# Fitting an antibody Fv to the RelE toxin

This site on RelE, an addiction module toxin from Burkholderiales, poses a mixed chemical problem. Its largely helical surface sets aromatic and aliphatic side chains among acids and bases, so a binder has to cover the greasy patches without burying unpartnered charges.

Target: MTWNVVYFNDQVKREVFELPDGILASYLRLVDIMEEFGADLRMPHSRAMGDGLFELRPRGEEGIGRVFYCMHVNRQVVVLHSFVKKTQETPRNELSKARKRLKEVQRSKEVVRNG

Starting Fv: VH: EVQLVESGGGLVQPGGSLRLSCAASGFTVKSSFMNWVRQAPGKGLEWVGEIANIDGELTTHYAESVKGRFTISRDDSKNSLYLQMNSLKTEDTAVYYCARARFVRLTDLSLVKVFDPWGQGTTVTVSS VL: DIVMTQTPLSLSVTPGQPASISCKSSQSIKKIFRVSFFNWVLQKPGQSPQRLIYEVSNRASGVPDRFSGSGSGTDFTLKISRVEAEDVGVYYCMQQRYGSTFGQGTKLEIK

Backbone model:
Amino acid sequence: MTWNVVYFNDQVKREVFELPDGILASYLRLVDIMEEFGADLRMPHSRAMGDGLFELRPRGEEGIGRVFYCMHVNRQVVVLHSFVKKTQETPRNELSKARKRLKEVQRSKEVVRNG
Amino acid sequence: EVQLVESGGGLVQPGGSLRLSCAASGFTVKSSFMNWVRQAPGKGLEWVGEIANIDGELTTHYAESVKGRFTISRDDSKNSLYLQMNSLKTEDTAVYYCARARFVRLTDLSLVKVFDPWGQGTTVTVSS
Amino acid sequence: DIVMTQTPLSLSVTPGQPASISCKSSQSIKKIFRVSFFNWVLQKPGQSPQRLIYEVSNRASGVPDRFSGSGSGTDFTLKISRVEAEDVGVYYCMQQRYGSTFGQGTKLEIK
Repeated sequence: MTWNVVYFNDQVKREVFELPDGILASYLRLVDIMEEFGADLRMPHSRAMGDGLFELRPRGEEGIGRVFYCMHVNRQVVVLHSFVKKTQETPRNELSKARKRLKEVQRSKEVVRNG
Repeated sequence: EVQLVESGGGLVQPGGSLRLSCAASGFTVKSSFMNWVRQAPGKGLEWVGEIANIDGELTTHYAESVKGRFTISRDDSKNSLYLQMNSLKTEDTAVYYCARARFVRLTDLSLVKVFDPWGQGTTVTVSS
Repeated sequence: DIVMTQTPLSLSVTPGQPASISCKSSQSIKKIFRVSFFNWVLQKPGQSPQRLIYEVSNRASGVPDRFSGSGSGTDFTLKISRVEAEDVGVYYCMQQRYGSTFGQGTKLEIK
């Protein structure tokens, strides 16, 4: 069974696609792995953040990206937020944005439409 | 402004070696997916290899036809790409282009991966 | 290795008439979330290759609107609605999803 990666909305998709090319290519490779082999990736590729939130860590010459996602009904992986890490720790505003969107997805029992 | 210029082509005998250079301007080779593509006389385009930082590691990949004989490298301080060609064969005779792979954003928020720019090419002739 | 097969390999067209070039891959060149790894390259006589980006509804800057691309999966098509003299050259399809590979090329000439 394959998983489908979808985006919370067009803004999230735009932000992911504006990642630097090296980080973006790394992200796309991780997405391929998730769709083919399953959404339960392990470190160093993915980190559980609690409450059903997960974080991908695509890497390039430009640094490390952070891509927050969750799992949803009908084998969806919903991408919630992305940014390029400038420090080791995730800024609170980035995490808060991701968790707000997580709650919105969790309230729905319908599939997220790919935008 | 964005430009690639190849140099170092020439005539070499079978079994010989040659080193090609590619100077980049208008962008940084270090942060780019850099490629070599060749074109034999009267033939189509053939990908030779790639050097890039992939998943945090500097990585090279090669076409099967050149694996073990060709080595791609770069010098970040000179913003330059190199192709070291060893054990050359007559079938390696070609114009050699360097090219940058990148993602281009389309108006509908889709992306396409392309080679842009291409260099002008440098000619390698392997002949007895 | 993925194989890209173009048809026709040569095309002679009267100016102002349409042209169509087909490219078939040995494996599906699937998009990832509207990220395409398929495109067309043009090499004009005596010049190095240049990119040519085509979608049904989208073109890269500087590409005339008479060019359009379509297809997905294994079957791709480039169409020129009205061929002009400046369109002569060799057209290559290519993919970058599974390494990088080119089709054999289609030579477009004016008759």

All structures and binding changes here come from computation, with nothing measured at the bench. Numbering is sequential along each chain. Binder residues are marked HC (heavy chain) or LC (light chain), and unmarked residues belong to RelE.

## Round 1: HC S31R

HC Ser31, in CDR-H1, only grazes Glu61 and Glu62. With arginine there, the design ranks about level with the start, which remains the working design. The longer side chain rests against Glu62 but forms no salt bridge, perhaps explaining the lack of gain.

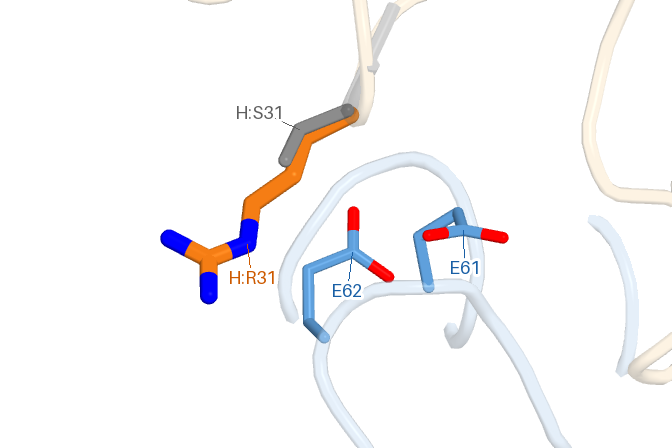
HC S31R beside Glu61 and Glu62, with the old side chain gray, the new one orange and target residues blue. Here and below, any dashes link polar atoms that lie close in one sampled model; the description keeps to bonds found in a majority of the models.

## Round 2: LC R34G

LC Arg34, in CDR-L1, holds its positive charge near Lys13. The glycine variant is a better predicted binder and becomes the working design. Glycine makes no lasting contact, but HC Asp55 gains a backbone hydrogen bond with Arg59 and HC Leu111 reaches Leu24, while LC Val35 leaves Phe17. Relief of repulsion may help, as may glycine's small size and backbone freedom.

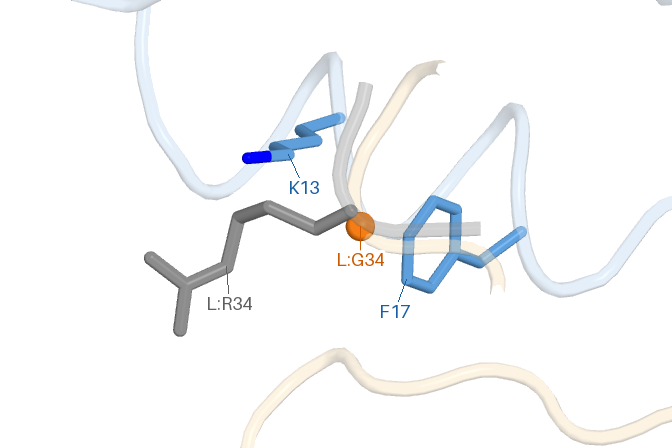
LC R34G with Lys13 and Phe17.

## Round 3: HC G56D

HC Gly56, in CDR-H2, lightly brushes Arg59. Aspartate ranks lower and is dropped. It contacts Pro44 in a shifted pose, where HC Phe33 loses Asp21 and Gly22 and HC Lys30 no longer lies against Glu61. The original arrangement may lack room for a side chain here.

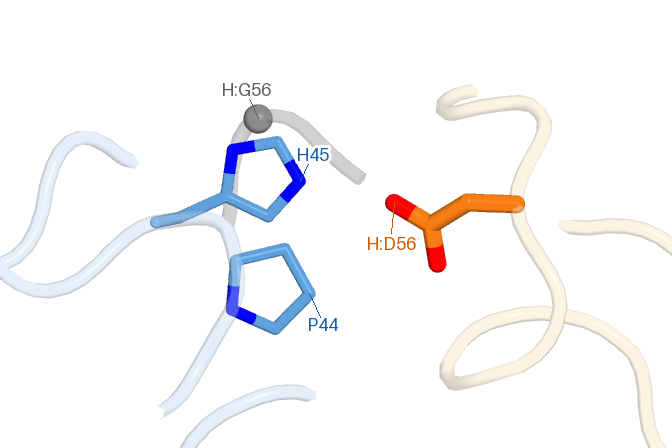
HC G56D near Pro44 and His45, with the old binder overlaid on the new pose.

## Round 4: LC G34L

LC Gly34 has no consistent partner on the target. Leucine is strongly disfavored by the calculation, so glycine stays. No reliable pose emerges. Since leucine is also uncharged, charge removal alone seems insufficient, and the loop probably benefits from glycine's compactness or flexibility.

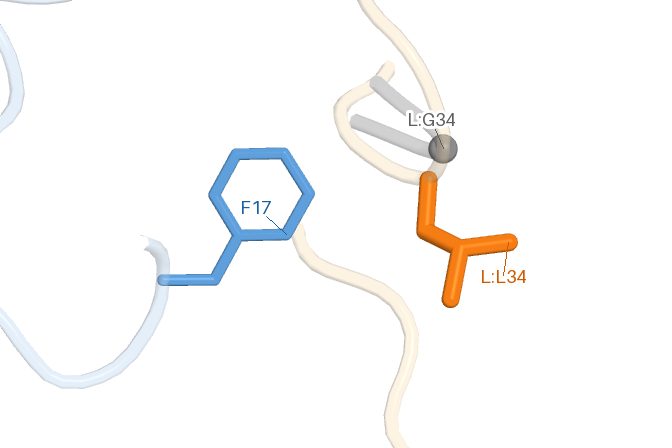
LC G34L with Phe17.

## Round 5: HC D55W

In CDR-H2, HC Asp55 hydrogen-bonds to Ser26, forms a salt bridge with Arg29 and pairs backbones with Arg59. Tryptophan gives a far poorer predicted binder and is set aside. The complex cannot be placed with confidence, plausibly because a bulky neutral ring cannot stand in for the carboxylate.

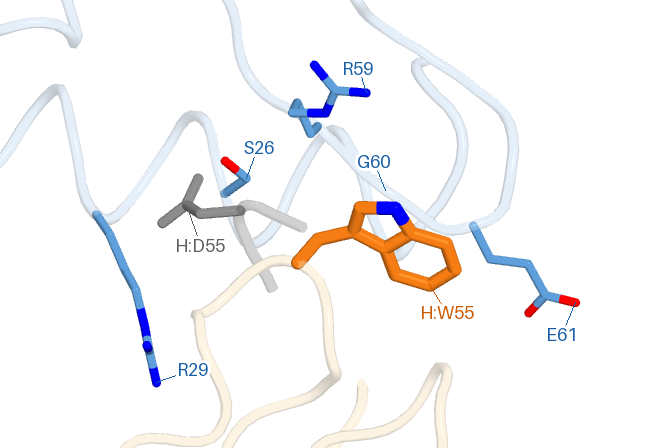
HC D55W among Ser26, Arg29 and Arg59 to Glu61.

## Round 6: HC L109Y

HC Leu109, in CDR-H3, lies against Asp10, Arg14 and Phe17. The tyrosine swap ranks far lower and is not kept. Tyrosine touches and hydrogen-bonds to Arg14 but gives up the other partners. HC Asp55 meets His45, while HC Phe103 loses its backbone hydrogen bond to Asp21, suggesting that the large ring disturbs CDR-H3.

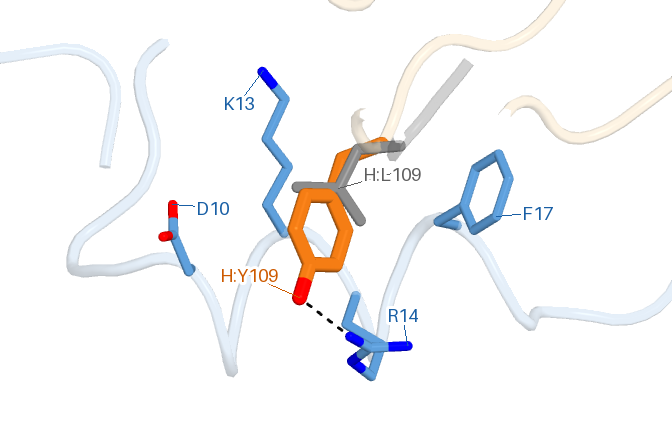
HC L109Y with Asp10, Lys13, Arg14 and Phe17.

## Round 7: HC G56W

Tryptophan replaces HC Gly56, which has only marginal contact with Arg59. The calculation heavily disfavors it, and glycine remains. The pose is too uncertain to interpret, though crowding would account for both this result and the one with aspartate.

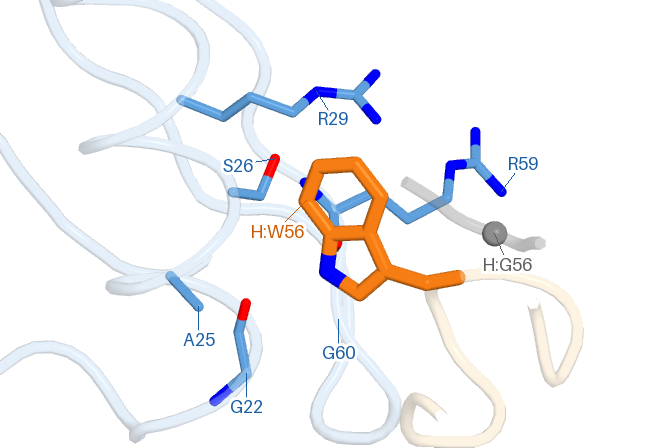
HC G56W overlaid on the earlier pose, near Ala25, Ser26, Arg29 and Arg59.

## Round 8: HC S110V

HC Ser110, in CDR-H3, just reaches Phe17. Valine makes a much poorer predicted binder and is discarded. With no dependable pose, contacts offer no explanation, although a β-branched residue might strain the loop.

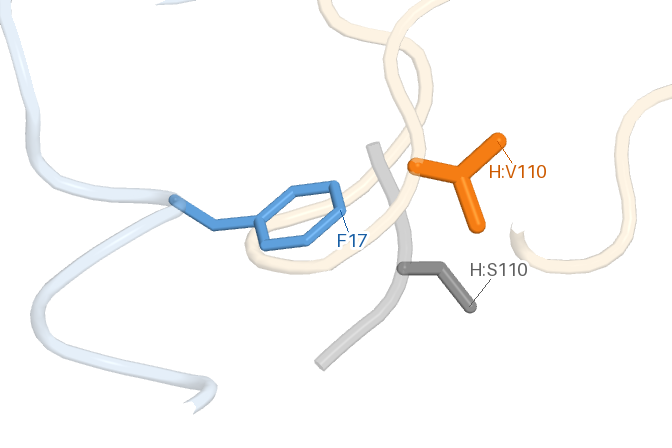
HC S110V beside Phe17.

## Round 9: HC F33V

The CDR-H1 ring of HC Phe33 covers Asp21, Gly22 and Ala25. Valine ranks lower, so phenylalanine stays. The short side chain only skims Ala25, and HC Phe103 loses its hydrogen bond to Asp21, although LC Arg97 gains a salt bridge with Glu35. Glycine and alanine leave a low patch on the helix that probably takes a large side chain to fill.

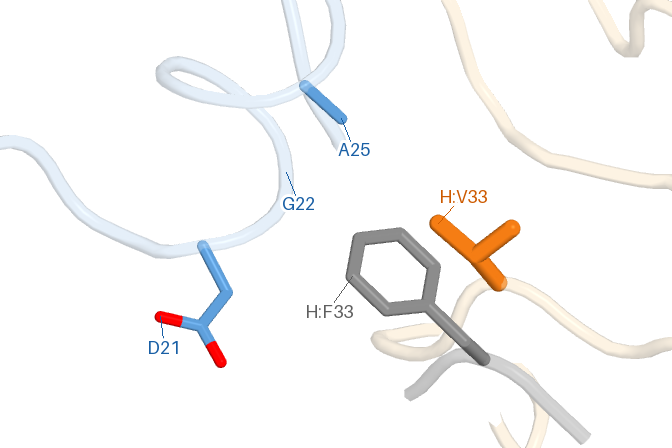
HC F33V facing Asp21, Gly22 and Ala25.

## Round 10: HC L109I

HC Leu109, in contact with Asp10, Arg14 and Phe17, is swapped for its isomer. The ranking is essentially unchanged, as is the working design. Isoleucine keeps no steady contact, and the pose moves. HC Ile54 picks up Leu30 and the Arg59 backbone, and HC Asp55 hydrogen-bonds to His45, perhaps offsetting packing lost by HC Lys30 and HC Phe33.

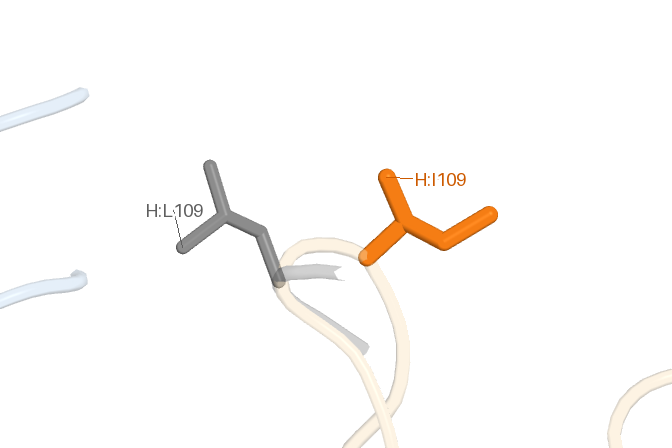
HC L109I, with the old binder overlaid on the new pose and no target residue close enough to draw.

## Round 11: HC L109E

Glutamate now replaces HC Leu109 beside Asp10, Arg14 and Phe17. This swap is favored by the calculation and joins LC R34G in the working design. The acid sits near the like-charged Asp10, so its own contacts do not explain the gain.

HC Arg105 trades its bonds to Asp21 and the Phe17 and Leu19 backbones for a salt bridge with Glu18. LC Ile32 also settles against Val31, and LC Val35 against Phe17. The benefit may lie in this wider adjustment.

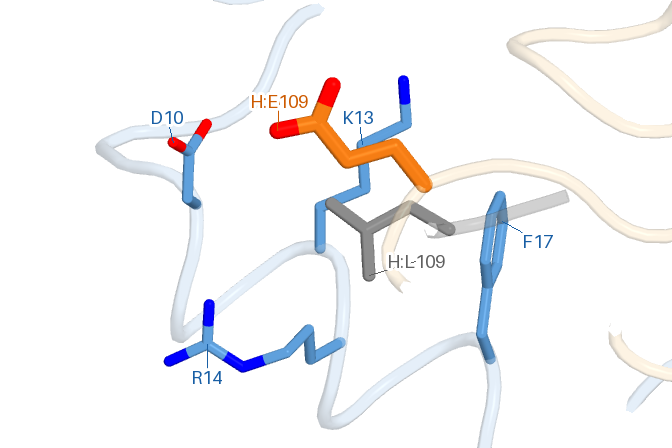
HC L109E with Asp10, Lys13, Arg14 and Phe17.

## Round 12: HC S31R

Arginine is tried again at HC Ser31, which now rests against Glu61. This time it ranks far lower, and serine stays. There is no trustworthy pose, but a closer fit at this spot may have removed the room arginine had in round 1.

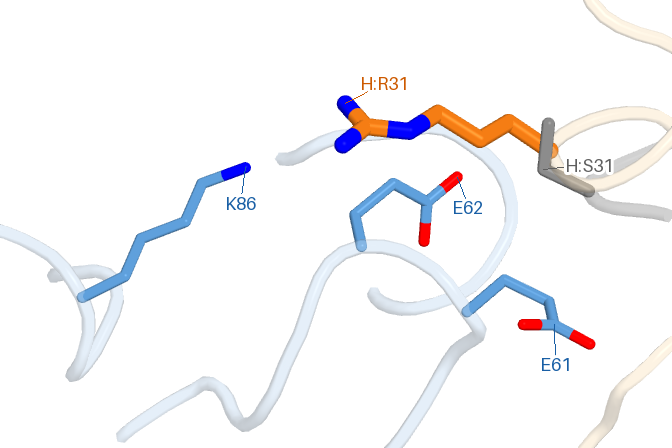
HC S31R with Glu61, Glu62 and Lys86.

## Round 13: HC I54W

HC Ile54, in CDR-H2, makes glancing contact with Arg29. The tryptophan variant is a far poorer predicted binder and is dropped. Its ring leans on Arg29, while HC Arg105 exchanges the Glu18 salt bridge for a hydrogen bond to the Phe17 backbone. The added bulk may unsettle the interface elsewhere.

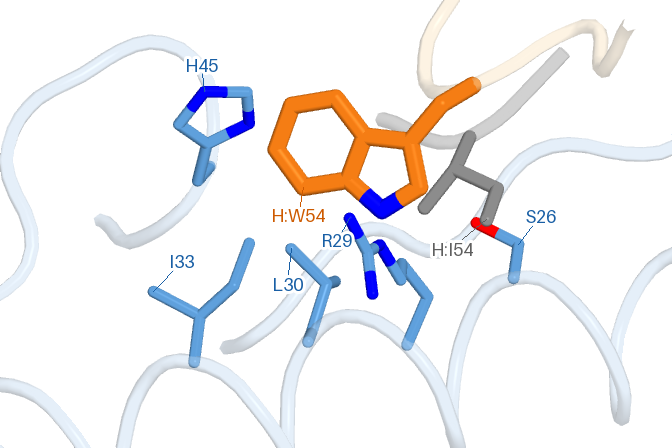
HC I54W near Ser26, Arg29, Leu30 and His45, with the old binder overlaid on the new pose.

## Round 14: HC N53A

HC Asn53, also in CDR-H2, touches Glu61 and hydrogen-bonds to it. Alanine is sharply disfavored and is not carried forward. It has no stable contact, the salt bridges to Arg29 and Glu18 disappear, and HC Phe33 leaves Asp21. The amide likely helps hold the heavy chain in register.

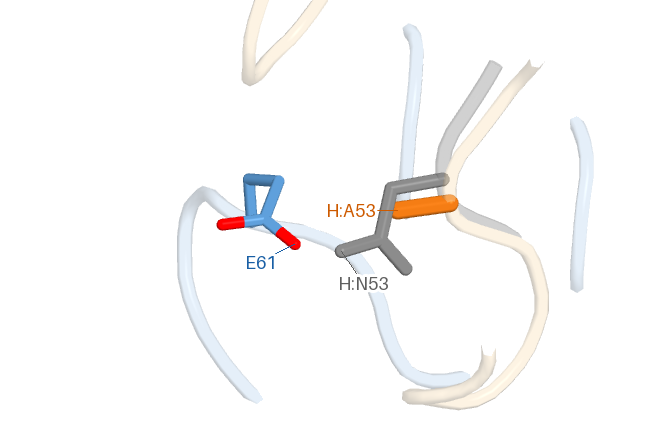
HC N53A beside Glu61.

## Round 15: HC F103H

HC Phe103, in CDR-H3, nestles among Asp21, Leu24, Ala25 and Leu28, with a backbone hydrogen bond to Asp21. Histidine ranks far lower, leaving the working design as it was. Only the Ala25 contact survives. HC Ile54 gains Arg29, but HC Asp55 loses its salt bridge and HC Phe33 loses Asp21 and Gly22. A smaller, polar ring probably suits this leucine-lined patch poorly.

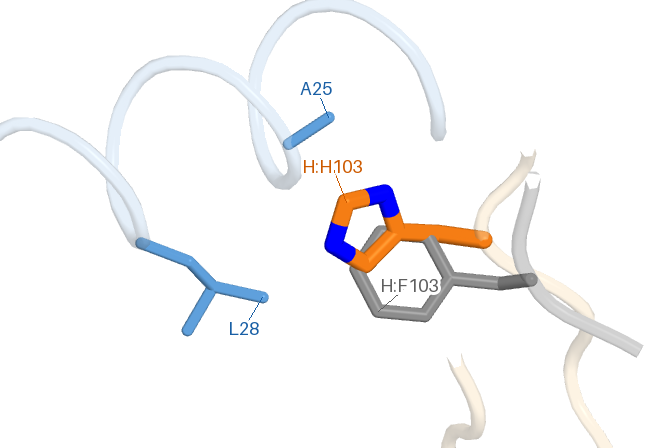
HC F103H near Ala25 and Leu28, with the old binder overlaid on the new pose.

## Round 16: LC F33L

LC Phe33, in CDR-L1, contacts Tyr7, Val16, Phe17 and Tyr27. Leucine yields a better predicted binder and enters the working design. It keeps Tyr7 and Tyr27, exchanges the others for Val5 and Val31, and adds a backbone hydrogen bond to Tyr7. The smaller hydrophobe may let the loop approach the target's strand more closely.

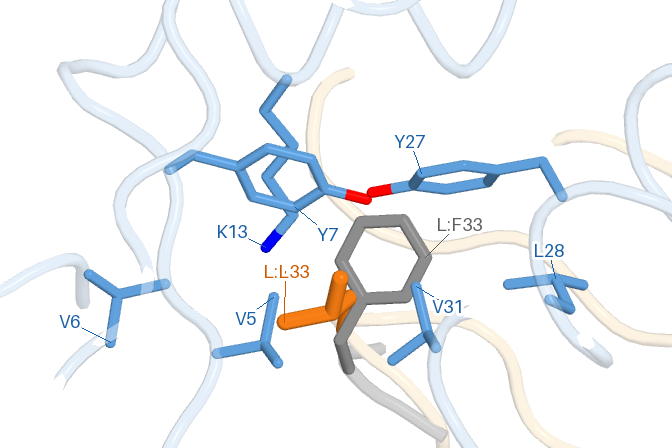
LC F33L among Val5, Tyr7, Tyr27 and Val31.

## Round 17: HC E109L

HC Glu109 lies near Asp10 and by now has a backbone hydrogen bond to Lys13. Restoring leucine ranks lower, so glutamate stays. Leucine contacts Asp10 and Arg14, HC Arg105 returns to Leu19 and Asp21, and HC Asp55 regains the Arg59 backbone. However, LC Leu33 loses Val5 and its hydrogen bond to Tyr7, and HC Lys30 loses its Glu61 salt bridge. Again, this position seems to influence how the other loops sit.

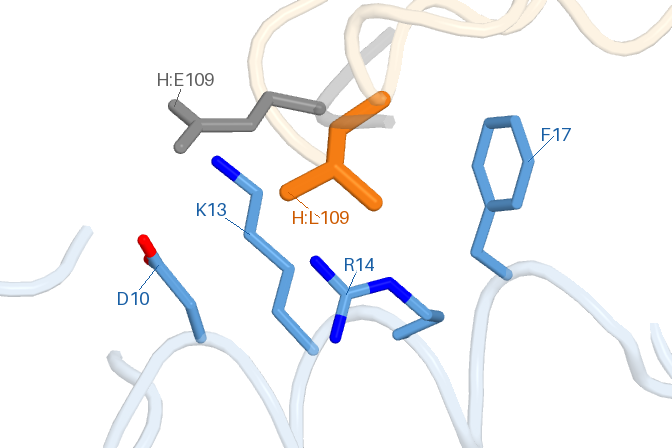
HC E109L with Asp10, Lys13, Arg14 and Phe17.

## What this target wants from a binder

The best design combines HC L109E with LC F33L/R34G. It ranks far higher than the start, and its interface is predicted with confidence.

Final Fv: VH: EVQLVESGGGLVQPGGSLRLSCAASGFTVKSSFMNWVRQAPGKGLEWVGEIANIDGELTTHYAESVKGRFTISRDDSKNSLYLQMNSLKTEDTAVYYCARARFVRLTDESLVKVFDPWGQGTTVTVSS VL: DIVMTQTPLSLSVTPGQPASISCKSSQSIKKILGVSFFNWVLQKPGQSPQRLIYEVSNRASGVPDRFSGSGSGTDFTLKISRVEAEDVGVYYCMQQRYGSTFGQGTKLEIK

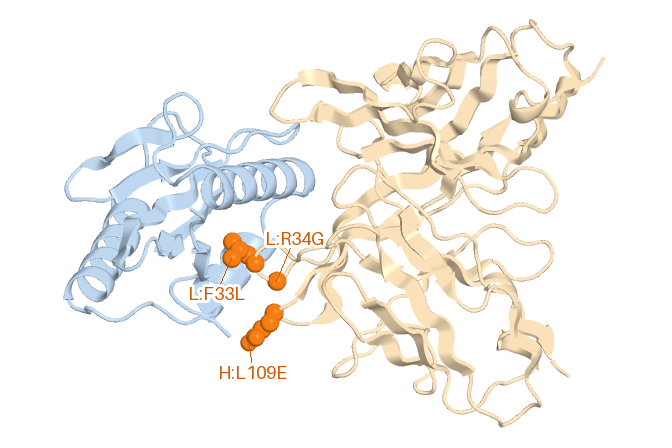
The final complex, with RelE pale blue, the binder pale orange and side chains that differ from the start as orange spheres.

The predictions favor a hydrophobic center. Phenylalanine is preferred at HC 33 and HC 103, over the helix from Asp21 to Leu28, while leucine suits LC 33, beside Tyr7 and Tyr27. HC Leu111, LC Ile32 and LC Val35, none of them varied here, cover Phe17, Leu28 and Val31.

Around that center, the models favor matched polar groups: an amide at HC 53 for Glu61 and a carboxylate at HC 55 for Ser26 and Arg29. HC Lys30, LC Lys30 and LC Arg97 pair with Glu61, Glu35 and Asp32, respectively. Glutamate is the best residue tried at HC 109, despite nearby Asp10.

The calculation also prefers glycine at LC 34 and HC 56, and serine at HC 31 and HC 110. Avoid enlarging these or putting big aromatics at HC 54, HC 55 or HC 109, since even a position with little target contact may have no room to spare.